Designing a minibinder for a YbaK/aminoacyl-tRNA synthetase-associated domain

The target is a YbaK/aminoacyl-tRNA synthetase-associated domain-containing protein from Actinomycetes.

Target sequence: MAVPDVVKTIVVRVGDGDYRFVLVPGDRVISWPKLRGLLGVNRLSMPDAATARDATGYERGTITPFGSTTAWPVIADERILGREITLGGGRHGVALAVDAAAAVGVLRATVADVSDAELPVSG

Starting binder sequence: DDLEEIEEKLDEEFIEIIKRILEQLKDSGDKVNIKIIFKNDYIVVEFYLDNPKFTLKVKSSDKLKKLLKENFGEDVEEEED

Predicted structure:
């Protein structure tokens, strides 16, 4: 499994008790300016591990939007599409493999440009 | 022992994760079929939504196999090689 096919699930706090799952390719990072623009908010934060576990039912490093104890809205970076992807499976040593379009469909995810290259290179 | 007790608890939590995923997929309005395949070194859990399928892959153990049979018995298959 190539690293770009691994998709990170990041929990983002958009308000008190209000969270989103953000799906980005494993070799990219969230673009906070793009994400704030998409959501129409001035501030975003990442909850600590205990808060994220309370919000999702999952420990850090295992988080997935699938099977979360609360079905928070999902934002998917557009670069995950067109392939089979691997997500966390809610437990260490477990992976969920799924076609990206199917995952977006089931999750009713908002698809947008919300990431930056981790090692930006012109050209 | 303590490691065995911890592993058993994690296995039971995994069963609950499978159940929550099934519930989530059914709530999307799709028919969902599950197939659990015991292989030598790992277990594959497949969720089918009129194609495509969703697949969990997890390390095999006799205790986890027993729990899966207890909870999803009619959907469990042994793969022969």
């Amino acid at each position: 499994m190539a690293v770009p096919d691994v998709v990170k699930t990041i929990v983002v706090r958009v308000g008190d008790g209000d969270y989103r799952f953000v799906l980005v390719p494993g070799d990219r990072v969230i673009s906070w300016p793009k994400l704030r623009g998409l959501l129409g908010v001035n501030r975003l934060s990442m909850p600590d591990a205990a808060t994220a576990r309370d919000a999702t039912g999952y420990e850090r490093g295992t988080i997935t939007p699938f099977g979360s104890t609360t079905a928070w809205p999902v934002i998917a970076d557009e670069r995950i599409l067109g392939r089979e992807i691997t997500l966390g499976g809610g437990r260490h040593g477990v992976a969920l493999a799924v076609d990206a379009a199917a995952a977006v469909g089931v999750l009713r995810a908002t698809v947008a440009d919300v990431s930056d290259a981790e090692l930006p290179v012109s050209g | 022992d303590d490691l065995e007790e911890i592993e058993e608890k994690l296995d039971e939590e995994f069963i609950e994760i499978i159940k929550r995923i099934l519930e989530q997929l059914k709530d999307s309005g799709d028919k969902v079929n599950i197939k659990i395949i015991f292989k030598n070194d790992y277990i594959v859990v497949e969720f089918y939504l009129d194609n495509p399928k969703f697949t969990l892959k997890v390390k095999s153990s006799d205790k986890l196999k027993k729990l899966l049979k207890e909870n999803f018995g009619e959907d469990v298959e042994e793969e022969e090689d």

All structures and binding changes here come from a model's predictions for each variant, and none has been measured.

Q: What does Arg20Lys do in the binder's first helix?

A: It is predicted to weaken binding relative to the starting design, which remains the baseline. Arg20 hydrogen-bonds to the backbone of target Gly67 and lies against Gly67 and Thr69. Lysine still touches Gly67 but loses the bond and the Thr69 contact, suggesting that arginine's reach and broad guanidinium group matter beyond its charge.

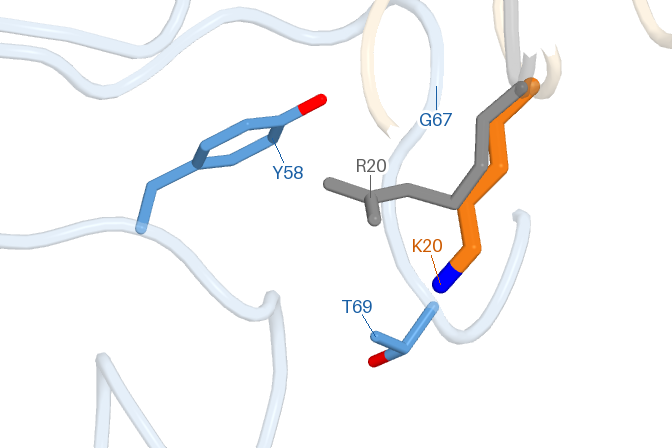
Arg20Lys, with the old side chain gray, the new one orange, and target Tyr58, Gly67 and Thr69 blue. The close-ups each come from a single predicted structure, whose polar contacts are dashed; the text goes by what most predictions agree on, which may be fewer bonds.

Q: How does Thr55Val fare in the binder's third strand?

A: It is predicted to be tolerated, with binding about the same, and is not carried forward. Both residues form a backbone-to-backbone hydrogen bond with target Ala97, an interaction that does not use threonine's hydroxyl group.

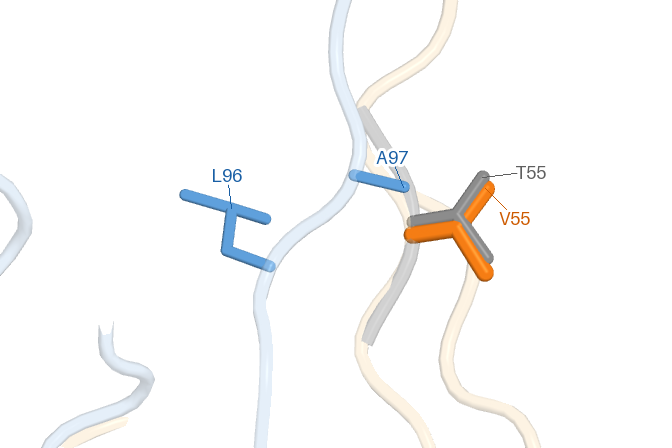
Thr55Val beside target Leu96 and Ala97.

Q: What happens with Leu10Tyr/Arg20Lys/Leu56Ile/Val58Phe, spread over that helix and strand?

A: This variant is expected to be a much weaker binder. In the baseline, binder Leu56 and Val58 rest against target Val94, and the Leu10 backbone hydrogen-bonds to target Arg91. The variant cannot be placed reliably, so its contacts are unknown. Arg20Lys is unfavorable alone, and the other replacements may add to its cost.

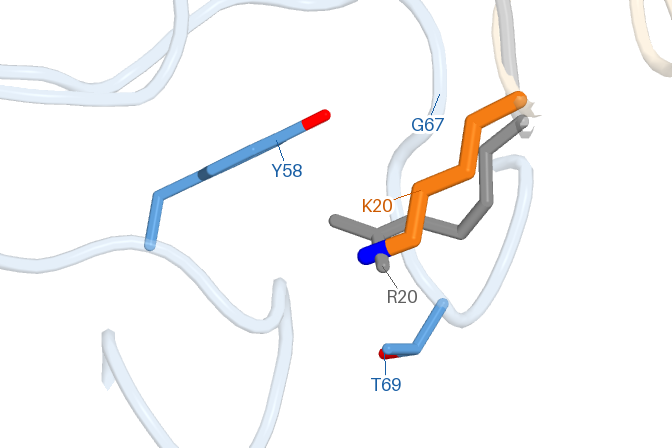
The Arg20Lys replacement in this variant, near target Tyr58, Gly67 and Thr69.

Q: And Leu10Glu/Arg20His/Phe54Gln/Lys57Thr, in the same two elements?

A: The combination is predicted to be severely damaging. Binder Phe54 normally occupies a hydrophobic patch of target Phe66, Val98, Ala102, Ala103 and Val106. Polar glutamine probably suits that patch poorly, and histidine lacks the reach of Arg20. With no dependable bound structure, however, the loss cannot be assigned to either.

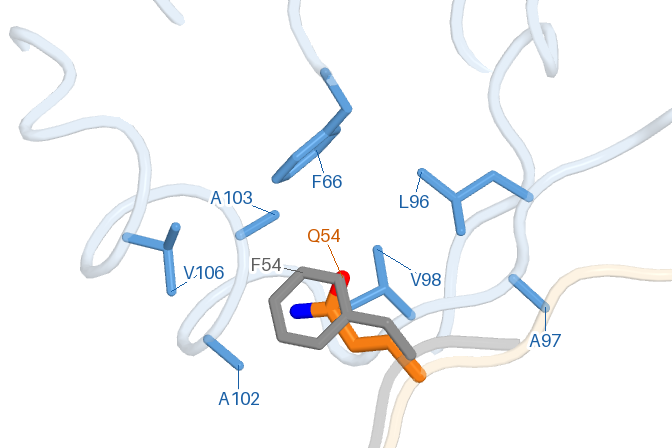
Phe54Gln, with the variant overlaid on the baseline pose, among target Phe66, Val98, Ala102 and Val106.

Q: What about Phe14Leu/Arg20Ala/Gln24His/Lys57Glu, mostly along the first helix?

A: It is predicted to weaken binding. In the baseline, binder Phe14 lies against target Arg91 and Val94, while Arg20 and Gln24 both hydrogen-bond to the backbone of target Gly67. An alanine side chain cannot make such a bond, which may contribute, but the variant's position on the target is too uncertain to tell.

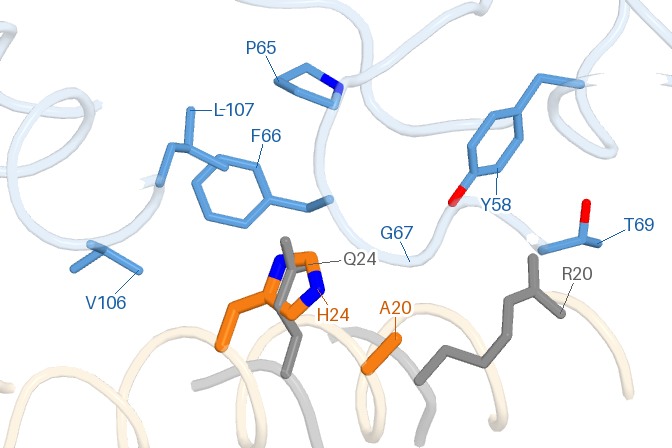
Gln24His and Arg20Ala near target Phe66, Gly67 and Thr69.

Q: What comes of Ile15Val/Ile17Ser/Ser28Ala/Thr55Val, also mostly in that helix?

A: This variant is expected to be a stronger binder and becomes the baseline, with all four replacements carried forward. Binder Ala28 settles against target Val106, which serine only grazed, plausibly because a methyl group suits that nonpolar neighbor. Ser17 keeps isoleucine's contact with target Tyr58 but not with Gly90. Binder position 15 has no consistent contact before or after, and Val55 keeps the backbone bond to target Ala97.

Elsewhere, binder Phe54 loses target Ala103, and Lys57 loses its backbone bond to target Ala95. This variant alone does not reveal which replacement supplies the gain.

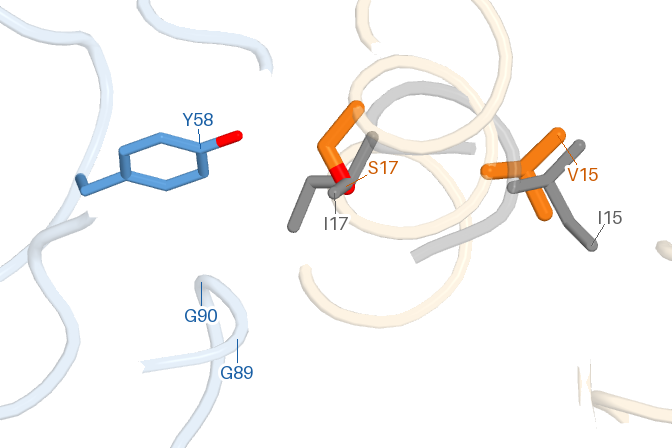
Ile17Ser and Ile15Val, with target Tyr58, Gly89 and Gly90.

Q: How does the first helix respond to Leu10Met/Asp11Pro/Phe14Gln/Arg20Asp?

A: These replacements are predicted to weaken binding greatly against the new baseline. They remove the binder's Asp11, which forms a salt bridge with target Arg91, along with the Phe14 ring and the Arg20 hydrogen-bond donor. Proline can also disrupt a helix. Any of these could matter, and no trustworthy pose emerges to show what happens.

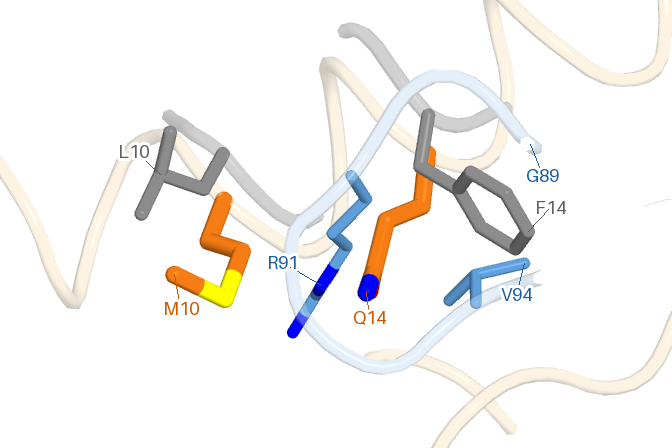
Phe14Gln and Leu10Met, with the variant overlaid on the baseline pose, near target Gly89, Arg91 and Val94.

Q: What is the effect of Asp30Phe, in a binder loop?

A: It is predicted to be damaging. Aspartate has no lasting contact with the target, whereas phenylalanine reaches target Val106, and binder Phe54 regains target Ala103. However, binder Ala28 loses its own contact with Val106. The ring may displace a better-fitting neighbor, so an added hydrophobic contact need not be a net gain.

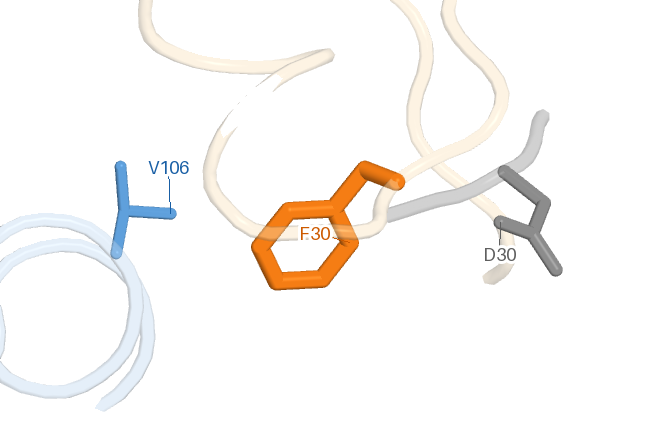
Asp30Phe beside target Val106.

Q: What follows from Asp11Glu/Leu49Tyr/Lys53Leu/Phe54Tyr, across the first helix and the second and third strands?

A: The result is expected to be a far weaker binder. Glu11 preserves the salt bridge to target Arg91, and binder positions 49 and 53 have only marginal contacts to lose. Tyr54 retains target Val98 and Val106 but gives up Phe66, Leu96 and Ala102. Binder Pro52 and Leu56 also lose target Ala102 and Val94, respectively. A hydroxyl group intruding on the hydrophobic patch is a plausible cause, though Phe54Tyr is not tested alone.

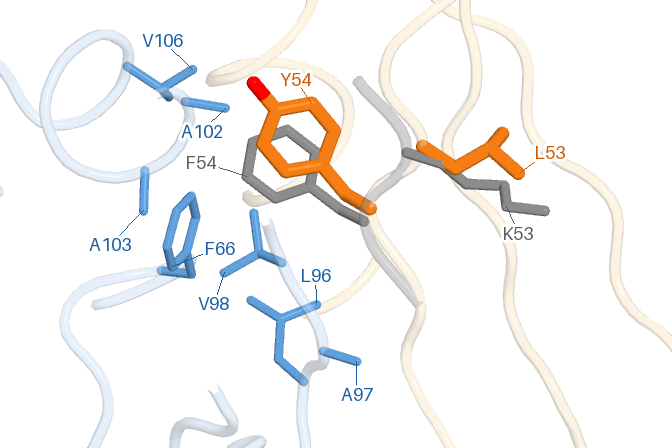
Phe54Tyr and Lys53Leu, with target Phe66, Leu96, Ala97, Val98, Ala102 and Val106.

Q: How does Leu10Asp/Asp11Trp/Ser17Trp/Gln24Val, all in the first helix, compare?

A: It is predicted to weaken binding sharply. Asp10 takes over the salt bridge to target Arg91, while Trp11 finds no stable partner. Trp17 touches target Tyr58 and Gly89 and hydrogen-bonds to Tyr58 and the Phe66 backbone. Meanwhile, Val24 loses glutamine's bond to target Gly67 and only brushes Phe66, and binder Arg20 no longer nestles against Gly67. The new contacts apparently cannot make up for a looser fit along this target loop.

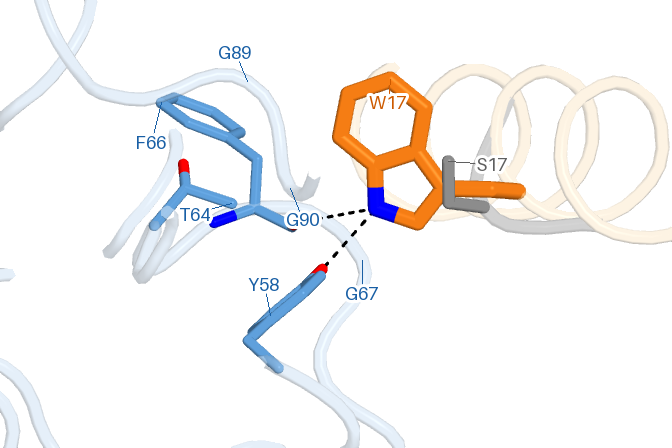
Ser17Trp among target Tyr58, Phe66 and Gly89.

Q: What if Ala28Ser restores the starting residue at this helix position?

A: The reversal is predicted to be damaging, so alanine stays. Serine fails to maintain the contact with target Val106, consistent with a polar hydroxyl being a poorer partner for valine. This isolates position 28 and supports a role for Ser28Ala in the earlier gain.

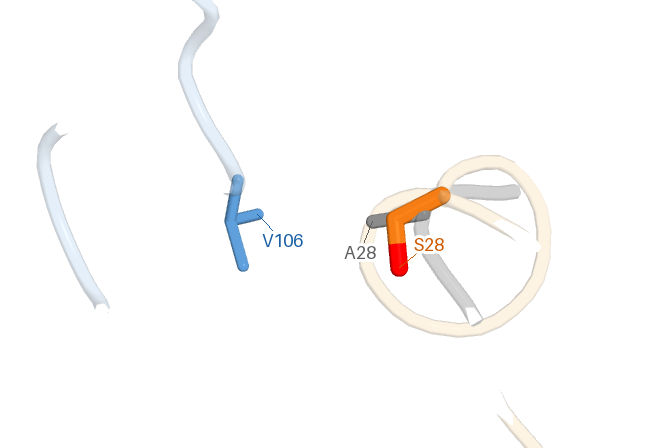
Ala28Ser next to target Val106.

Q: What does Phe14Tyr/Ser17Asp/Leu25Ile/Val55Met do in the first helix and third strand?

A: It is expected to give a much weaker binder. Tyr14 hydrogen-bonds to the backbone of target Gly89 and lies against Gly90 and Arg91, but leaves Val94, as does binder Leu56. Ile25 only skims target Val106, where leucine sat snugly. Asp17 keeps target Tyr58, and Met55 keeps the backbone bond to target Ala97. Poorer nonpolar coverage of the two target valines may outweigh the added hydrogen bond.

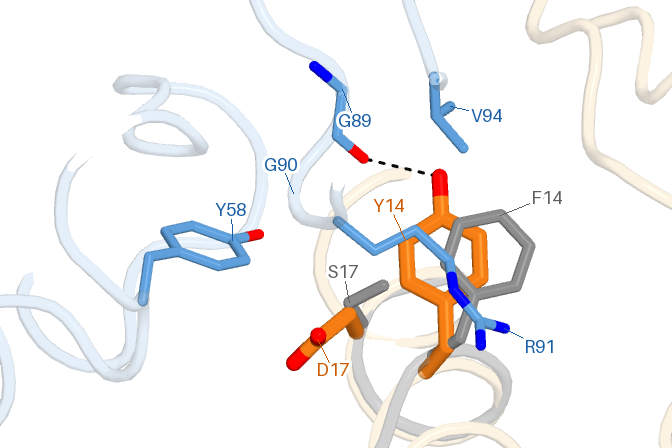
Phe14Tyr and Ser17Asp near target Tyr58, Gly89, Gly90, Arg91 and Val94.

Q: And Asp11Tyr/Ala28Lys/Leu56Gln/Lys57Tyr, in the same helix and strand?

A: This set is predicted to be highly damaging. It removes the charged partner of target Arg91 and puts a long, charged side chain where alanine met target Val106. It also swaps a polar residue for binder Leu56, which covered target Val94 and Leu96. These are only possible causes, since the modelled complex is unreliable.

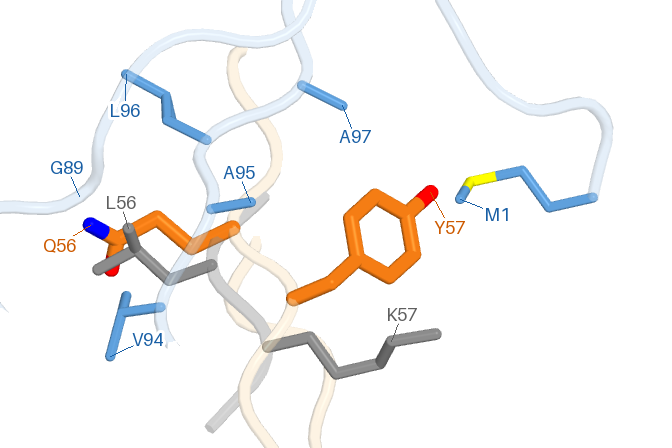
Leu56Gln and Lys57Tyr alongside target Val94, Ala95, Leu96 and Ala97.

Q: What does Phe14Ala do by itself in the first helix?

A: It is predicted to weaken binding greatly. The baseline's ring spans target Arg91 and Val94, a surface that a methyl group is unlikely to cover. Although the variant's contacts cannot be established, so large an effect from one replacement suggests that binder Phe14 is an anchor.

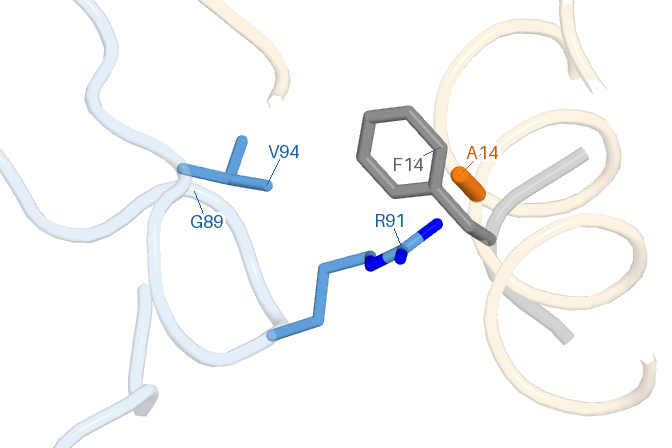
Phe14Ala with target Gly89, Arg91 and Val94.

Q: How does Ala28Met fare, farther along that helix?

A: The variant is expected to be a weaker binder. Methionine contacts target Val106 just as alanine does, so the contacts do not explain the difference. Together with the serine result, it suggests that this site prefers a side chain that is both small and nonpolar.

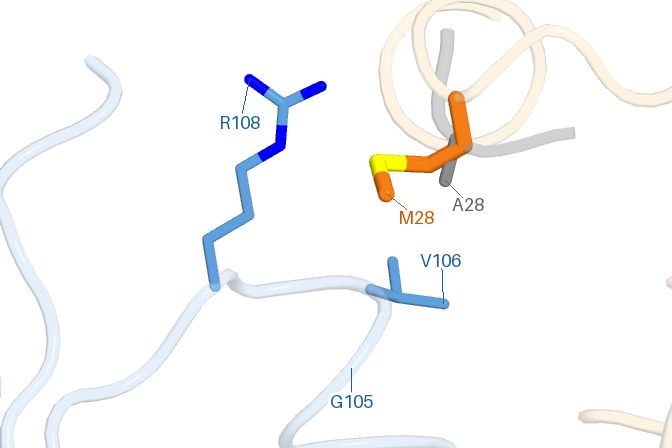
Ala28Met near target Gly105, Val106 and Arg108.

Q: What is the effect of Pro52Ser, in the binder's third strand?

A: It is predicted to be highly advantageous and is kept in the baseline. Proline rests against target Ala102, whereas serine makes only glancing contact, so the contacts offer no clear reason for the gain. Releasing proline's backbone constraint might let the strand sit more comfortably, but that is conjecture.

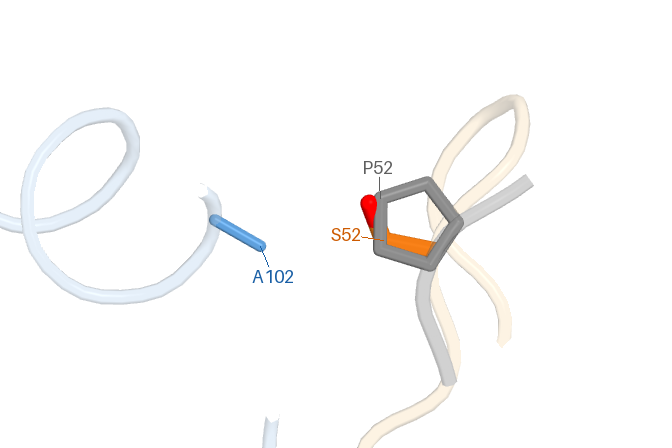
Pro52Ser beside target Ala102.

The best design overall carries Ile15Val/Ile17Ser/Ser28Ala/Pro52Ser/Thr55Val. It is expected to be a much stronger binder than the starting design, and its interface is predicted with confidence.

Final binder sequence: DDLEEIEEKLDEEFVESIKRILEQLKDAGDKVNIKIIFKNDYIVVEFYLDNSKFVLKVKSSDKLKKLLKENFGEDVEEEED

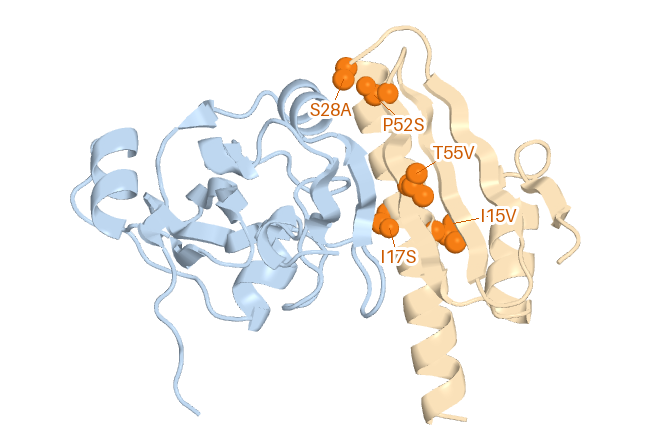
The whole final complex, with the target pale blue, the binder pale orange, and side chains that differ from the start as orange spheres.

Q: What does this target want from a binder?

A: Along the binder's first helix, the predictions favor an acidic residue at 11 facing target Arg91, and phenylalanine at 14 spanning target Arg91 and Val94. Binder Arg20 and Gln24 supply hydrogen bonds to the target's Gly67 backbone, while Ser17 meets target Tyr58 and nonpolar Ile21 meets target Phe66. Leucine at 25 and a small, nonpolar alanine at 28 cover target Val106.

On the binder's third strand, they favor serine over proline at 52, and phenylalanine at 54 in the patch of target Phe66, Leu96, Val98, Ala102 and Val106. Position 55 bonds to target Ala97 through its backbone and accepts threonine or valine. The binder's hydrophobic Leu56 and Val58 cover target Val94.

The predictions argue against alanine at binder position 14, lysine at 20, serine or methionine at 28, and phenylalanine at 30. Polar groups at 54 and 56 also look best avoided, though that evidence comes only from variants with several replacements.